The starting design was a nanobody modelled against an Ig-like domain-containing protein from leotiomyceta, with its CDR2, CDR3 and part of its framework resting on the target's helices and nearby loops.

Target: MYLLSLYLTSLLAIPAFAAPALEKRQISCLRVGATATATWTNAAGQTCRWAGIVGSNFGTNSANGGDYSCNGRCGAGCSGAALGNVYTQDCFSHDVCSWFNNASGGASDPNCGAAFNAAVDDTISGAVRGCGQTNPSNAAVRPSTSPACS

Starting design: QVQLVESGGGSVQAGGSLRLSCAASGSTSSVEAYGWFRQAPGKEREGVAALRVATGATYYANSVKGRFTVSLDNAKNTVYLQMNSLKPEDTALYYCAAFDLSFGFGSIGEIYLYWGQGTQVTVSA

Predicted complex (target, then binder):
């Protein structure tokens, strides 16, 4: 019996056991302009959350050189040769984690590595699952709140 | 640069099967995933299936899940789409794509998509 149909993230009170190896996690498409909550586990093992707008533009992070002009978009910035403009929960979580932690190590980053690995899968699966949207043209606005970690 | 050449398209009656092939050449060592997309007349291009090279993981659009299978022959750099139980709504120009993913930090990282010229699939009622 697959009690959880093996939702890895829907409610954390359930043992993580039972999903087959390599079972694809459910992709969560996000809508540009809606509020979403980025979630990640930092290097200290705390769960961090930050709520904000999908497609928000934080601008360039000078500490890591990253372009955060379309938060939630899978792939770089708001342009380039990416497959359309795929927006997912995992890409939003990675973008926000990476901004606040000045992450530059991809999968090896102690704060954002797991979020990076989740976002890589969403980049590919989101292109197939139809998570594409028109990119916004938001002005750059640095976030005025900090993530809550506990 | 990655070059993609599709083949195997054709006409088939509803309920039939076709197998599409996509031969990849050029700088294929940087390709992280291959995919199939389709475009019907008057519609936007939509994703059909993808396969991640490193893990073999596969992804399908809901409309084709259970009927289509994507696979890769690494030795030949050839991607296949096995299409079973075809329906008239599967009629489209089918494109192969290669995902050249550059992983980085934040929103840095580039996703390059290389496209073939397409192969026509027509499913008659």
């Amino acid at each position: 019996m697959y009690l959880l149909s093996l939702y890895l993230t829907s409610l954390l009170a359930i043992p993580a056991f039972a999903a087959p190896a390599l079972e694809k996690r459910q992709i969560s498409c996000l809508r540009v302009g809606a509020t979403a909550t980025a979630t990640w586990t930092n290097a200290a093992g705390q769960t961090c959350r930050w709520a904000g707008i999908v497609g928000s533009n934080f601008g360039t992070n000078s500490a890591n050189g990253g372009d955060y002009s379309c938060n939630g978009r899978c792939g770089a910035g708001c342009s380039g040769a990416a497959l359309g403009n795929v927006y997912t929960q995992d890409c939003f979580s990675h973008d926000v984690c990476s901004w606040f932690n000045n992450a530059s190590g991809g999968a090896s980053d102690p704060n954002c590595g797991a979020a990076f690995n989740a976002a890589v899968d969403d980049t590919i699966s989101g292109a197939v699952r139809g998570c594409g949207q028109t990119n916004p043209s938001n002005a750059a606005v640095r976030p005025s709140t900090s993530p809550a970690c506990s | 640069q990655v070059q993609l050449v599709e083949s195997g398209g054709g006409s088939v009656q509803a309920g039939g099967s076709l197998r599409l092939s996509c031969a990849a050449s050029g700088s294929t060592s940087s390709v992280e995933a291959y995919g199939w997309f389709r475009q019907a007349p008057g519609k936007e291009r939509e994703g059909v299936a993808a396969l991640r090279v490193a893990t073999g993981a596969t992804y399908y659009a809901n409309s084709v899940k259970g009927r289509f299978t994507v696979s890769l022959d690494n030795a030949k750099n050839t991607v296949y789409l096995q299409m079973n139980s075809l329906k008239p709504e599967d009629t489209a120009l089918y494109y192969c794509a290669a995902f050249d993913l550059s992983f980085g930090f934040g929103s840095i990282g580039e996703i390059y998509l290389y496209w073939g010229q397409g192969t026509q699939v027509t499913v008659s009622a």

All structures and effects on binding described here came from prediction, not laboratory tests. Residues are numbered sequentially along each chain, without an antibody numbering scheme.

Binder Arg52 and Tyr59, in CDR2, flanked target Ile124, while framework Phe37 and Trp115 covered target Leu83. Each candidate was built on the best design so far, called the reference, and its substitutions were carried forward only if it improved on that design.

The first candidate was F105L+G106L, in CDR3. Phe105 had rested on target Asn64 and Ser104, and the Gly106 backbone had hydrogen-bonded to target Tyr68 and Ser98. The model suggested that affinity stayed about where it was. Leu106 took over the phenylalanine's contacts, perhaps offsetting what was lost.

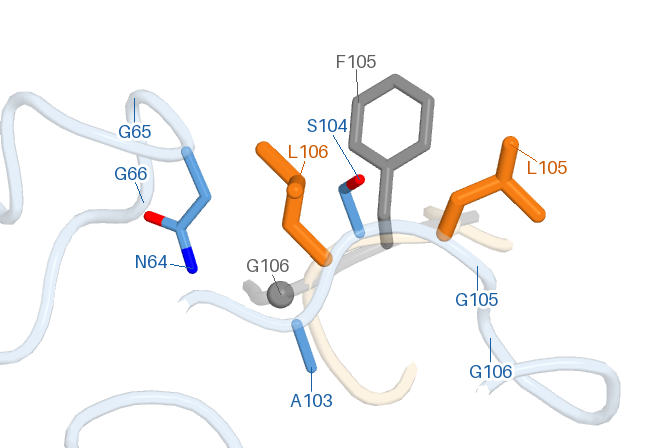
F105L+G106L near target Asn64 and Ser104, with old side chains gray, new ones orange and target residues blue. Each close-up shows one of several predicted models, with close polar atoms joined by dashes; the discussion ignores those that don't recur across predictions.

In A33Y+Y59S+F105L, the Phe105 change was joined by two at target Ile124, which Ala33 and Tyr59 had both touched. Binding was expected to fall sharply, and no reliable pose emerged. Since F105L had been tolerated before, crowding by Tyr33 or loss of the Tyr59 ring seemed likelier causes.

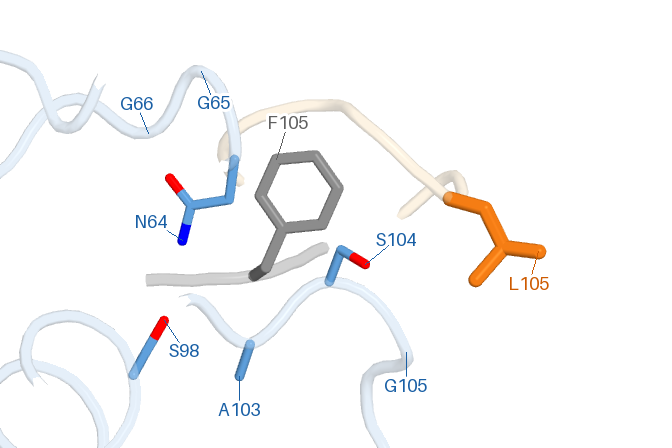
F105L laid onto the reference pose, near target Asn64 and Ser104.

Next came A50I+R52A+F103M+Y112I. Arg52 had formed a salt bridge with target Asp121, Phe103 had met target Phe116, and the other two had contributed little contact. Predicted binding strongly favored the reference. The candidate could not be placed with confidence, possibly for want of the arginine.

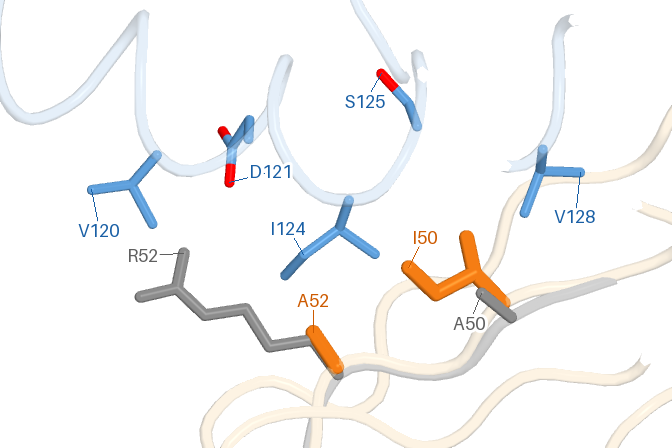
R52A and A50I laid onto the reference pose, near target Asp121 and Ile124.

In A54S+S107T+E110R+I111E, Ser107 had hydrogen-bonded to target Asp67 and Asp95, and Ile111 had lain against target Gly75 and Thr123. Glu110 had grazed target Ala76, and Ala54 had no lasting contact. The model put affinity higher than before, making this the reference. The new side chains hardly touched the target, but the pose shifted: Arg52 gained target Asn117 and Val120, and Tyr59 hydrogen-bonded to target Asp121. The benefit may therefore have been indirect.

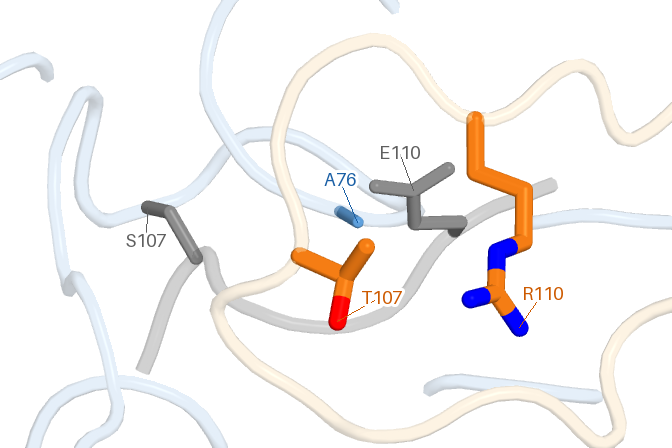
S107T and E110R near target Ala76, with the old binder laid onto the new pose.

F103R+L113Q replaced Phe103, now clear of the target, and Leu113, which had covered target Leu83. Binding was expected to decrease. In a shifted pose, Gln113 hydrogen-bonded to the backbone of target Ala81, and Arg103 found no partner. Neither substitution could be singled out as the cause.

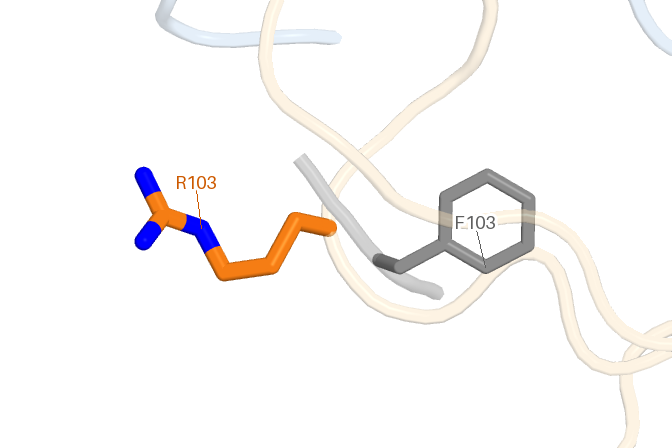
F103R, with the old binder laid onto the new pose and no target residue near enough to draw.

R52I+Y59G+F105A+T107Y altered both CDR2 residues flanking target Ile124, along with Phe105, now against target His94 and Phe116, and Thr107, which brushed target Ala76. The reference held a large predicted advantage. No dependable pose was found, plausibly because hydrogen bonds and nonpolar surface were removed together.

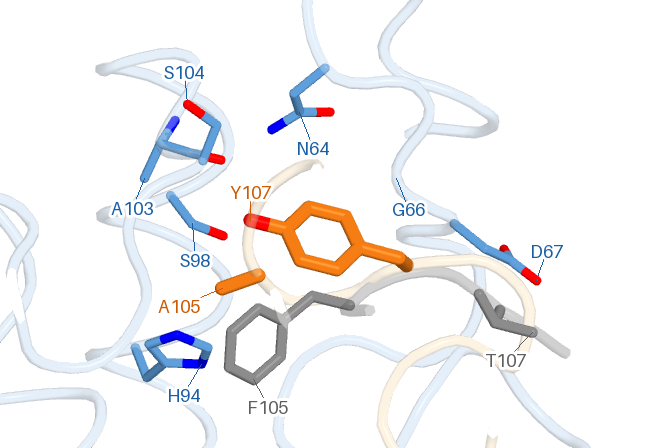
F105A and T107Y near target Asn64, Asp67 and His94.

In R52Q+F103L+I108N+R110K, only Arg52 had been firmly engaged, with target Asn117, Val120 and Ile124. The model suggested far lower affinity and offered no trustworthy pose. Glutamine, shorter and uncharged, may have been a poor substitute for Arg52.

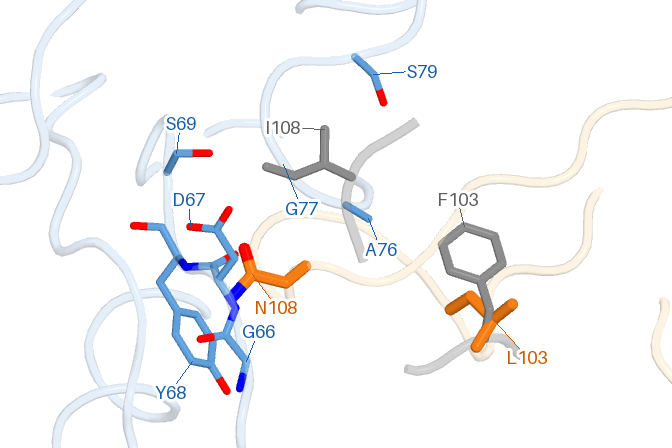
I108N and F103L laid onto the reference pose, near target Asp67, Tyr68 and Ala76.

F99L+F103Y+I108P changed Phe99, which had rested on target Ala127, and two residues without lasting contacts. Binding was expected to stay roughly level. As the pose moved, Leu99, Phe37 and Ala50 met target Ile124 while Arg52 and Tyr59 left it, apparently an even exchange.

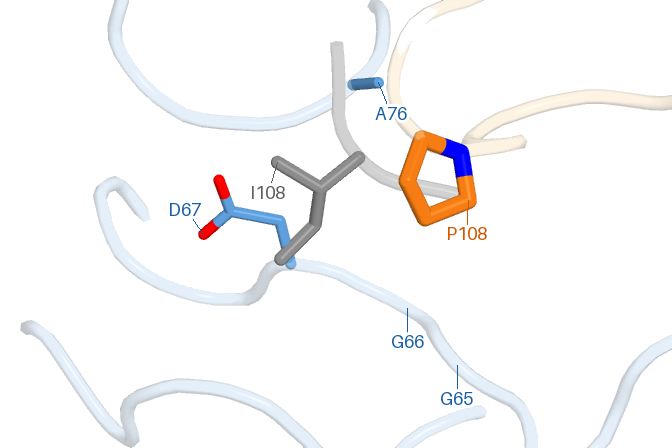
I108P near target Gly66, Asp67 and Ala76, with the old binder laid onto the new pose.

In Y59G+L101R+G109A+L113P, Tyr59 had spanned target Asp121, Ile124 and Ser125. Leu101 had touched target Thr123, Leu113 had touched target Leu83, and Gly109 had been free. The prediction went heavily to the reference, leaving the candidate's placement uncertain. Losing the tyrosine and both leucines probably stripped away too much packing.

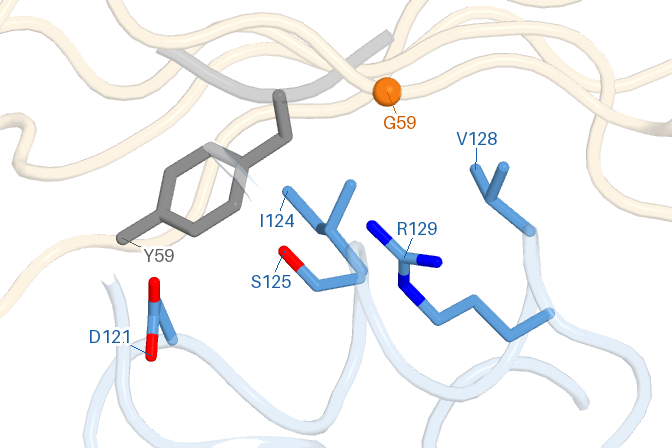
Y59G near target Asp121, Ile124 and Ser125.

F99M+F105G+Y112F replaced three aromatics: Phe99 at target Ala127, Phe105 at target His94 and Phe116, and the unengaged Tyr112. The model indicated higher affinity, and this became the reference. In the new pose Met99 lay on target Thr123 and Ile124, Phe112 on target Ala127, and Leu101 on target Phe116. Arg110 now hydrogen-bonded to target His94 and the Cys74 backbone and formed a salt bridge with target Asp95. Removing the Phe105 ring may have made room for it, though no candidate isolated that change.

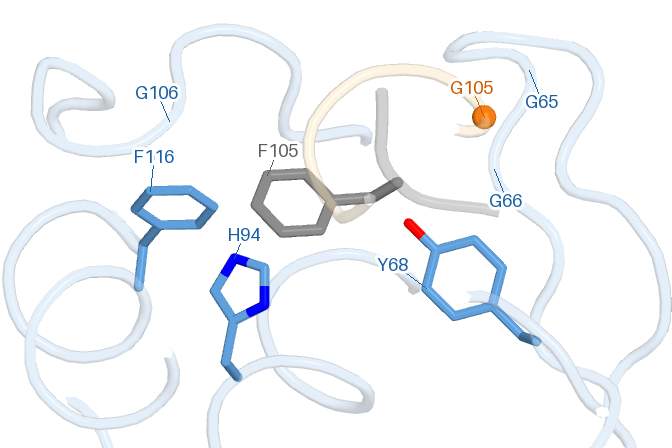
F105G near target His94 and Phe116.

R52Q+G109Y+R110L changed both interface arginines, Arg52 at target Asn117 and Arg110 at target Asp95, plus Gly109, which skimmed target Ala76. Binding was expected to drop steeply. Gln52 and Leu110 retained some packing and Tyr109 found no partner, suggesting that the arginines' polar bonds mattered.

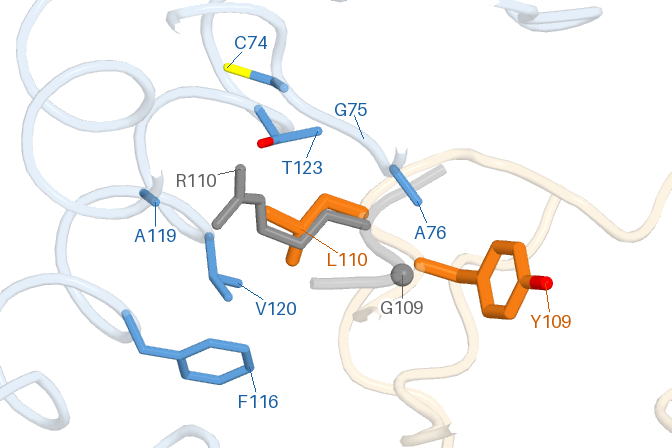
R110L and G109Y near target Cys74, Val120 and Thr123.

R52G+G105D+G106D+R110I altered the same arginines and two glycines lying loosely by target Asn64 to Gly66. The computed comparison favored the reference by a wide margin. Gly52 lost its contacts. Ile110 packed on target Phe116, Ala119, Val120 and Thr123 but could not pair with Asp95, so nonpolar contact alone seemed insufficient.

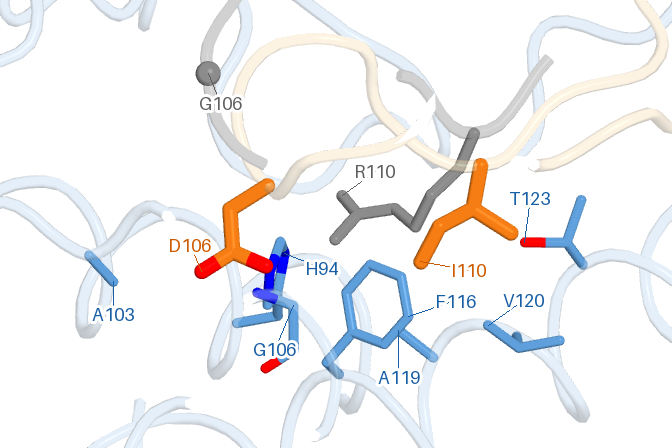
R110I and G106D near target Ala103, Phe116 and Thr123.

R52G+R110G removed only the two arginine side chains, which had both touched target Val120. The model suggested much lower affinity. The pose shifted and both glycines made only glancing contact, showing the pair's importance in the model without separating their shares.

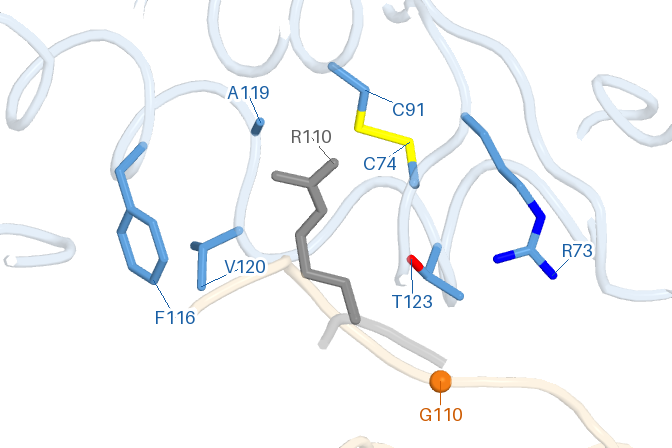
R110G near target Cys74, Phe116 and Thr123.

Y59R+G106L replaced the tyrosine bonded to target Asp121 and a glycine loosely adjoining target Asn64. Binding was expected to weaken greatly, and no convincing pose formed. G106L had been tolerated in an earlier setting, so suspicion fell on Arg59, which lacked the ring and may have been repelled by target Lys24 and Arg129.

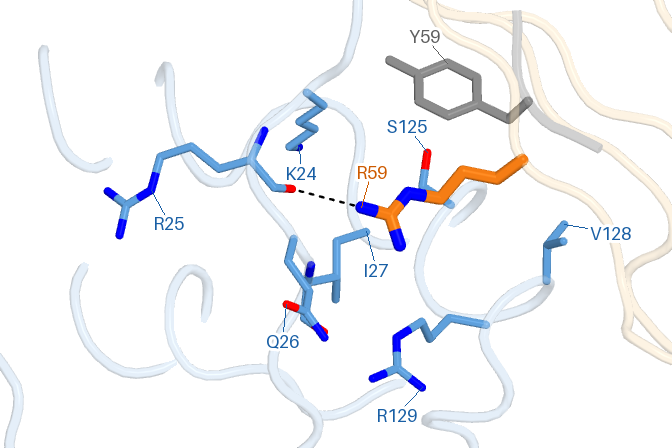
Y59R near target Lys24, Ser125 and Arg129.

R52N+G104Y+R110L changed the arginines bonded to target Asn117 and Asp95, and Gly104, which grazed target Ala76. The predicted advantage lay with the reference. Asn52 hydrogen-bonded to target Asp121, Tyr104 packed on target Ala76, and Leu110 kept a backbone bond to target Cys74, which may have partly cushioned the loss.

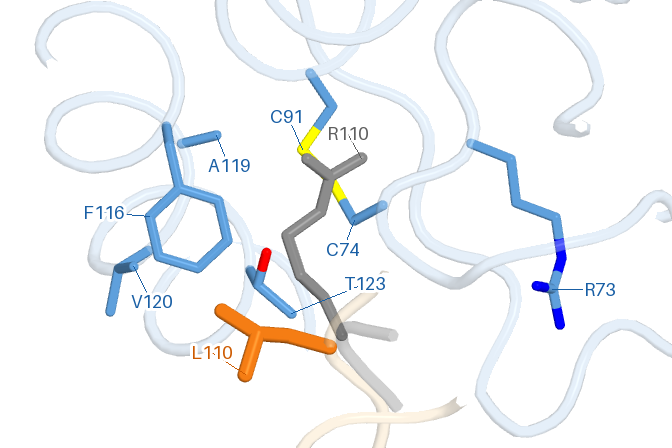
R110L near target Cys74, Phe116 and Thr123.

I108L+R110E changed Ile108, which had leaned on target His94, and reversed the charge facing target Asp95. The model put affinity lower than before. The pose moved, Leu108 only brushed target Phe116, and Glu110 made just a backbone bond to target Thr123. A carboxylate was probably ill suited to the neighborhood of Asp95.

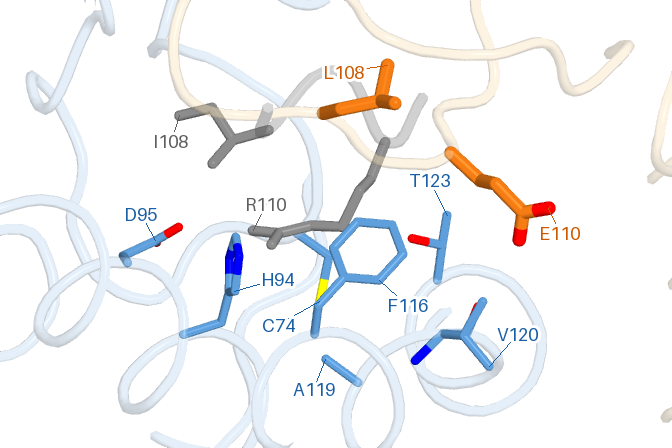
R110E and I108L near target His94, Asp95 and Phe116.

In G104S+L113Q, Gly104 had skimmed target Ala76, and Leu113 no longer had a steady contact. Binding was expected to increase, and both substitutions were kept. Neither new residue engaged the target, although Glu111 gained contact with target Gly84, so the contacts explained little. Unlike in the earlier candidate carrying L113Q, there was no packing on target Leu83 to give up.

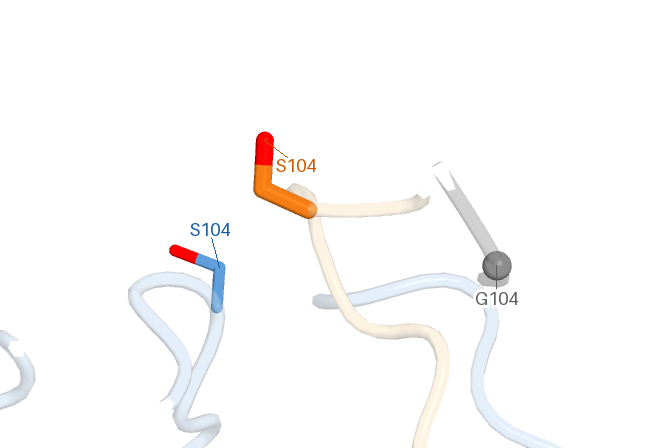
G104S near target Ser104, with the old binder laid onto the new pose.

This last candidate was the best overall, with a confidently modelled interface and predicted binding far above that of the start. It carried A54S+F99M+G104S+F105G+S107T+E110R+I111E+Y112F+L113Q.

Final design: QVQLVESGGGSVQAGGSLRLSCAASGSTSSVEAYGWFRQAPGKEREGVAALRVSTGATYYANSVKGRFTVSLDNAKNTVYLQMNSLKPEDTALYYCAAMDLSFSGGTIGREFQYWGQGTQVTVSA

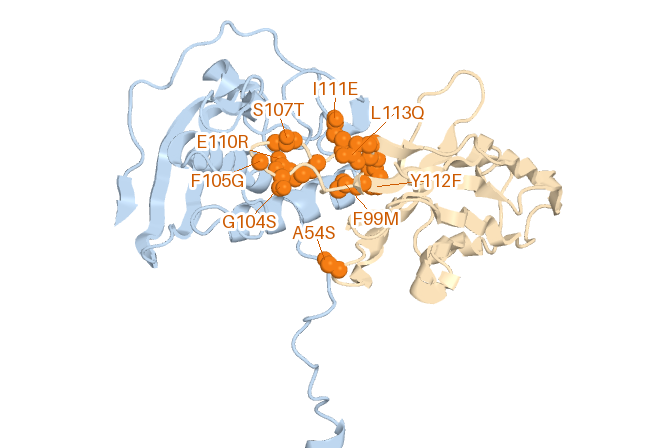
The final complex, with the target pale blue, the binder pale orange and side chains that differ from the start as orange spheres.

Taken together, the predictions favored three binder residues that combined packing with polar bonds. Arg52 lay across target Val120 and Ile124 to reach Asn117, and Tyr59 covered target Ile124 and Ser125 while bonding to Asp121. Arg110 ran along target Phe116 and Thr123 to reach Cys74, His94 and Asp95.

Around them, the favored design placed nonpolar side chains on nonpolar target surface: Ala33 and Met99 at Ile124, Leu101 at Phe116, Phe112 at Ala127, and Phe37 and Trp115 at Leu83. Binder Glu111 added a salt bridge to target Arg73, and a glycine at binder position 105 may have left room for Arg110. The changes to avoid, by these predictions, were shortening or neutralizing the two arginines, removing the Tyr59 ring, and placing negative charge at position 110, although each was tested only alongside other substitutions.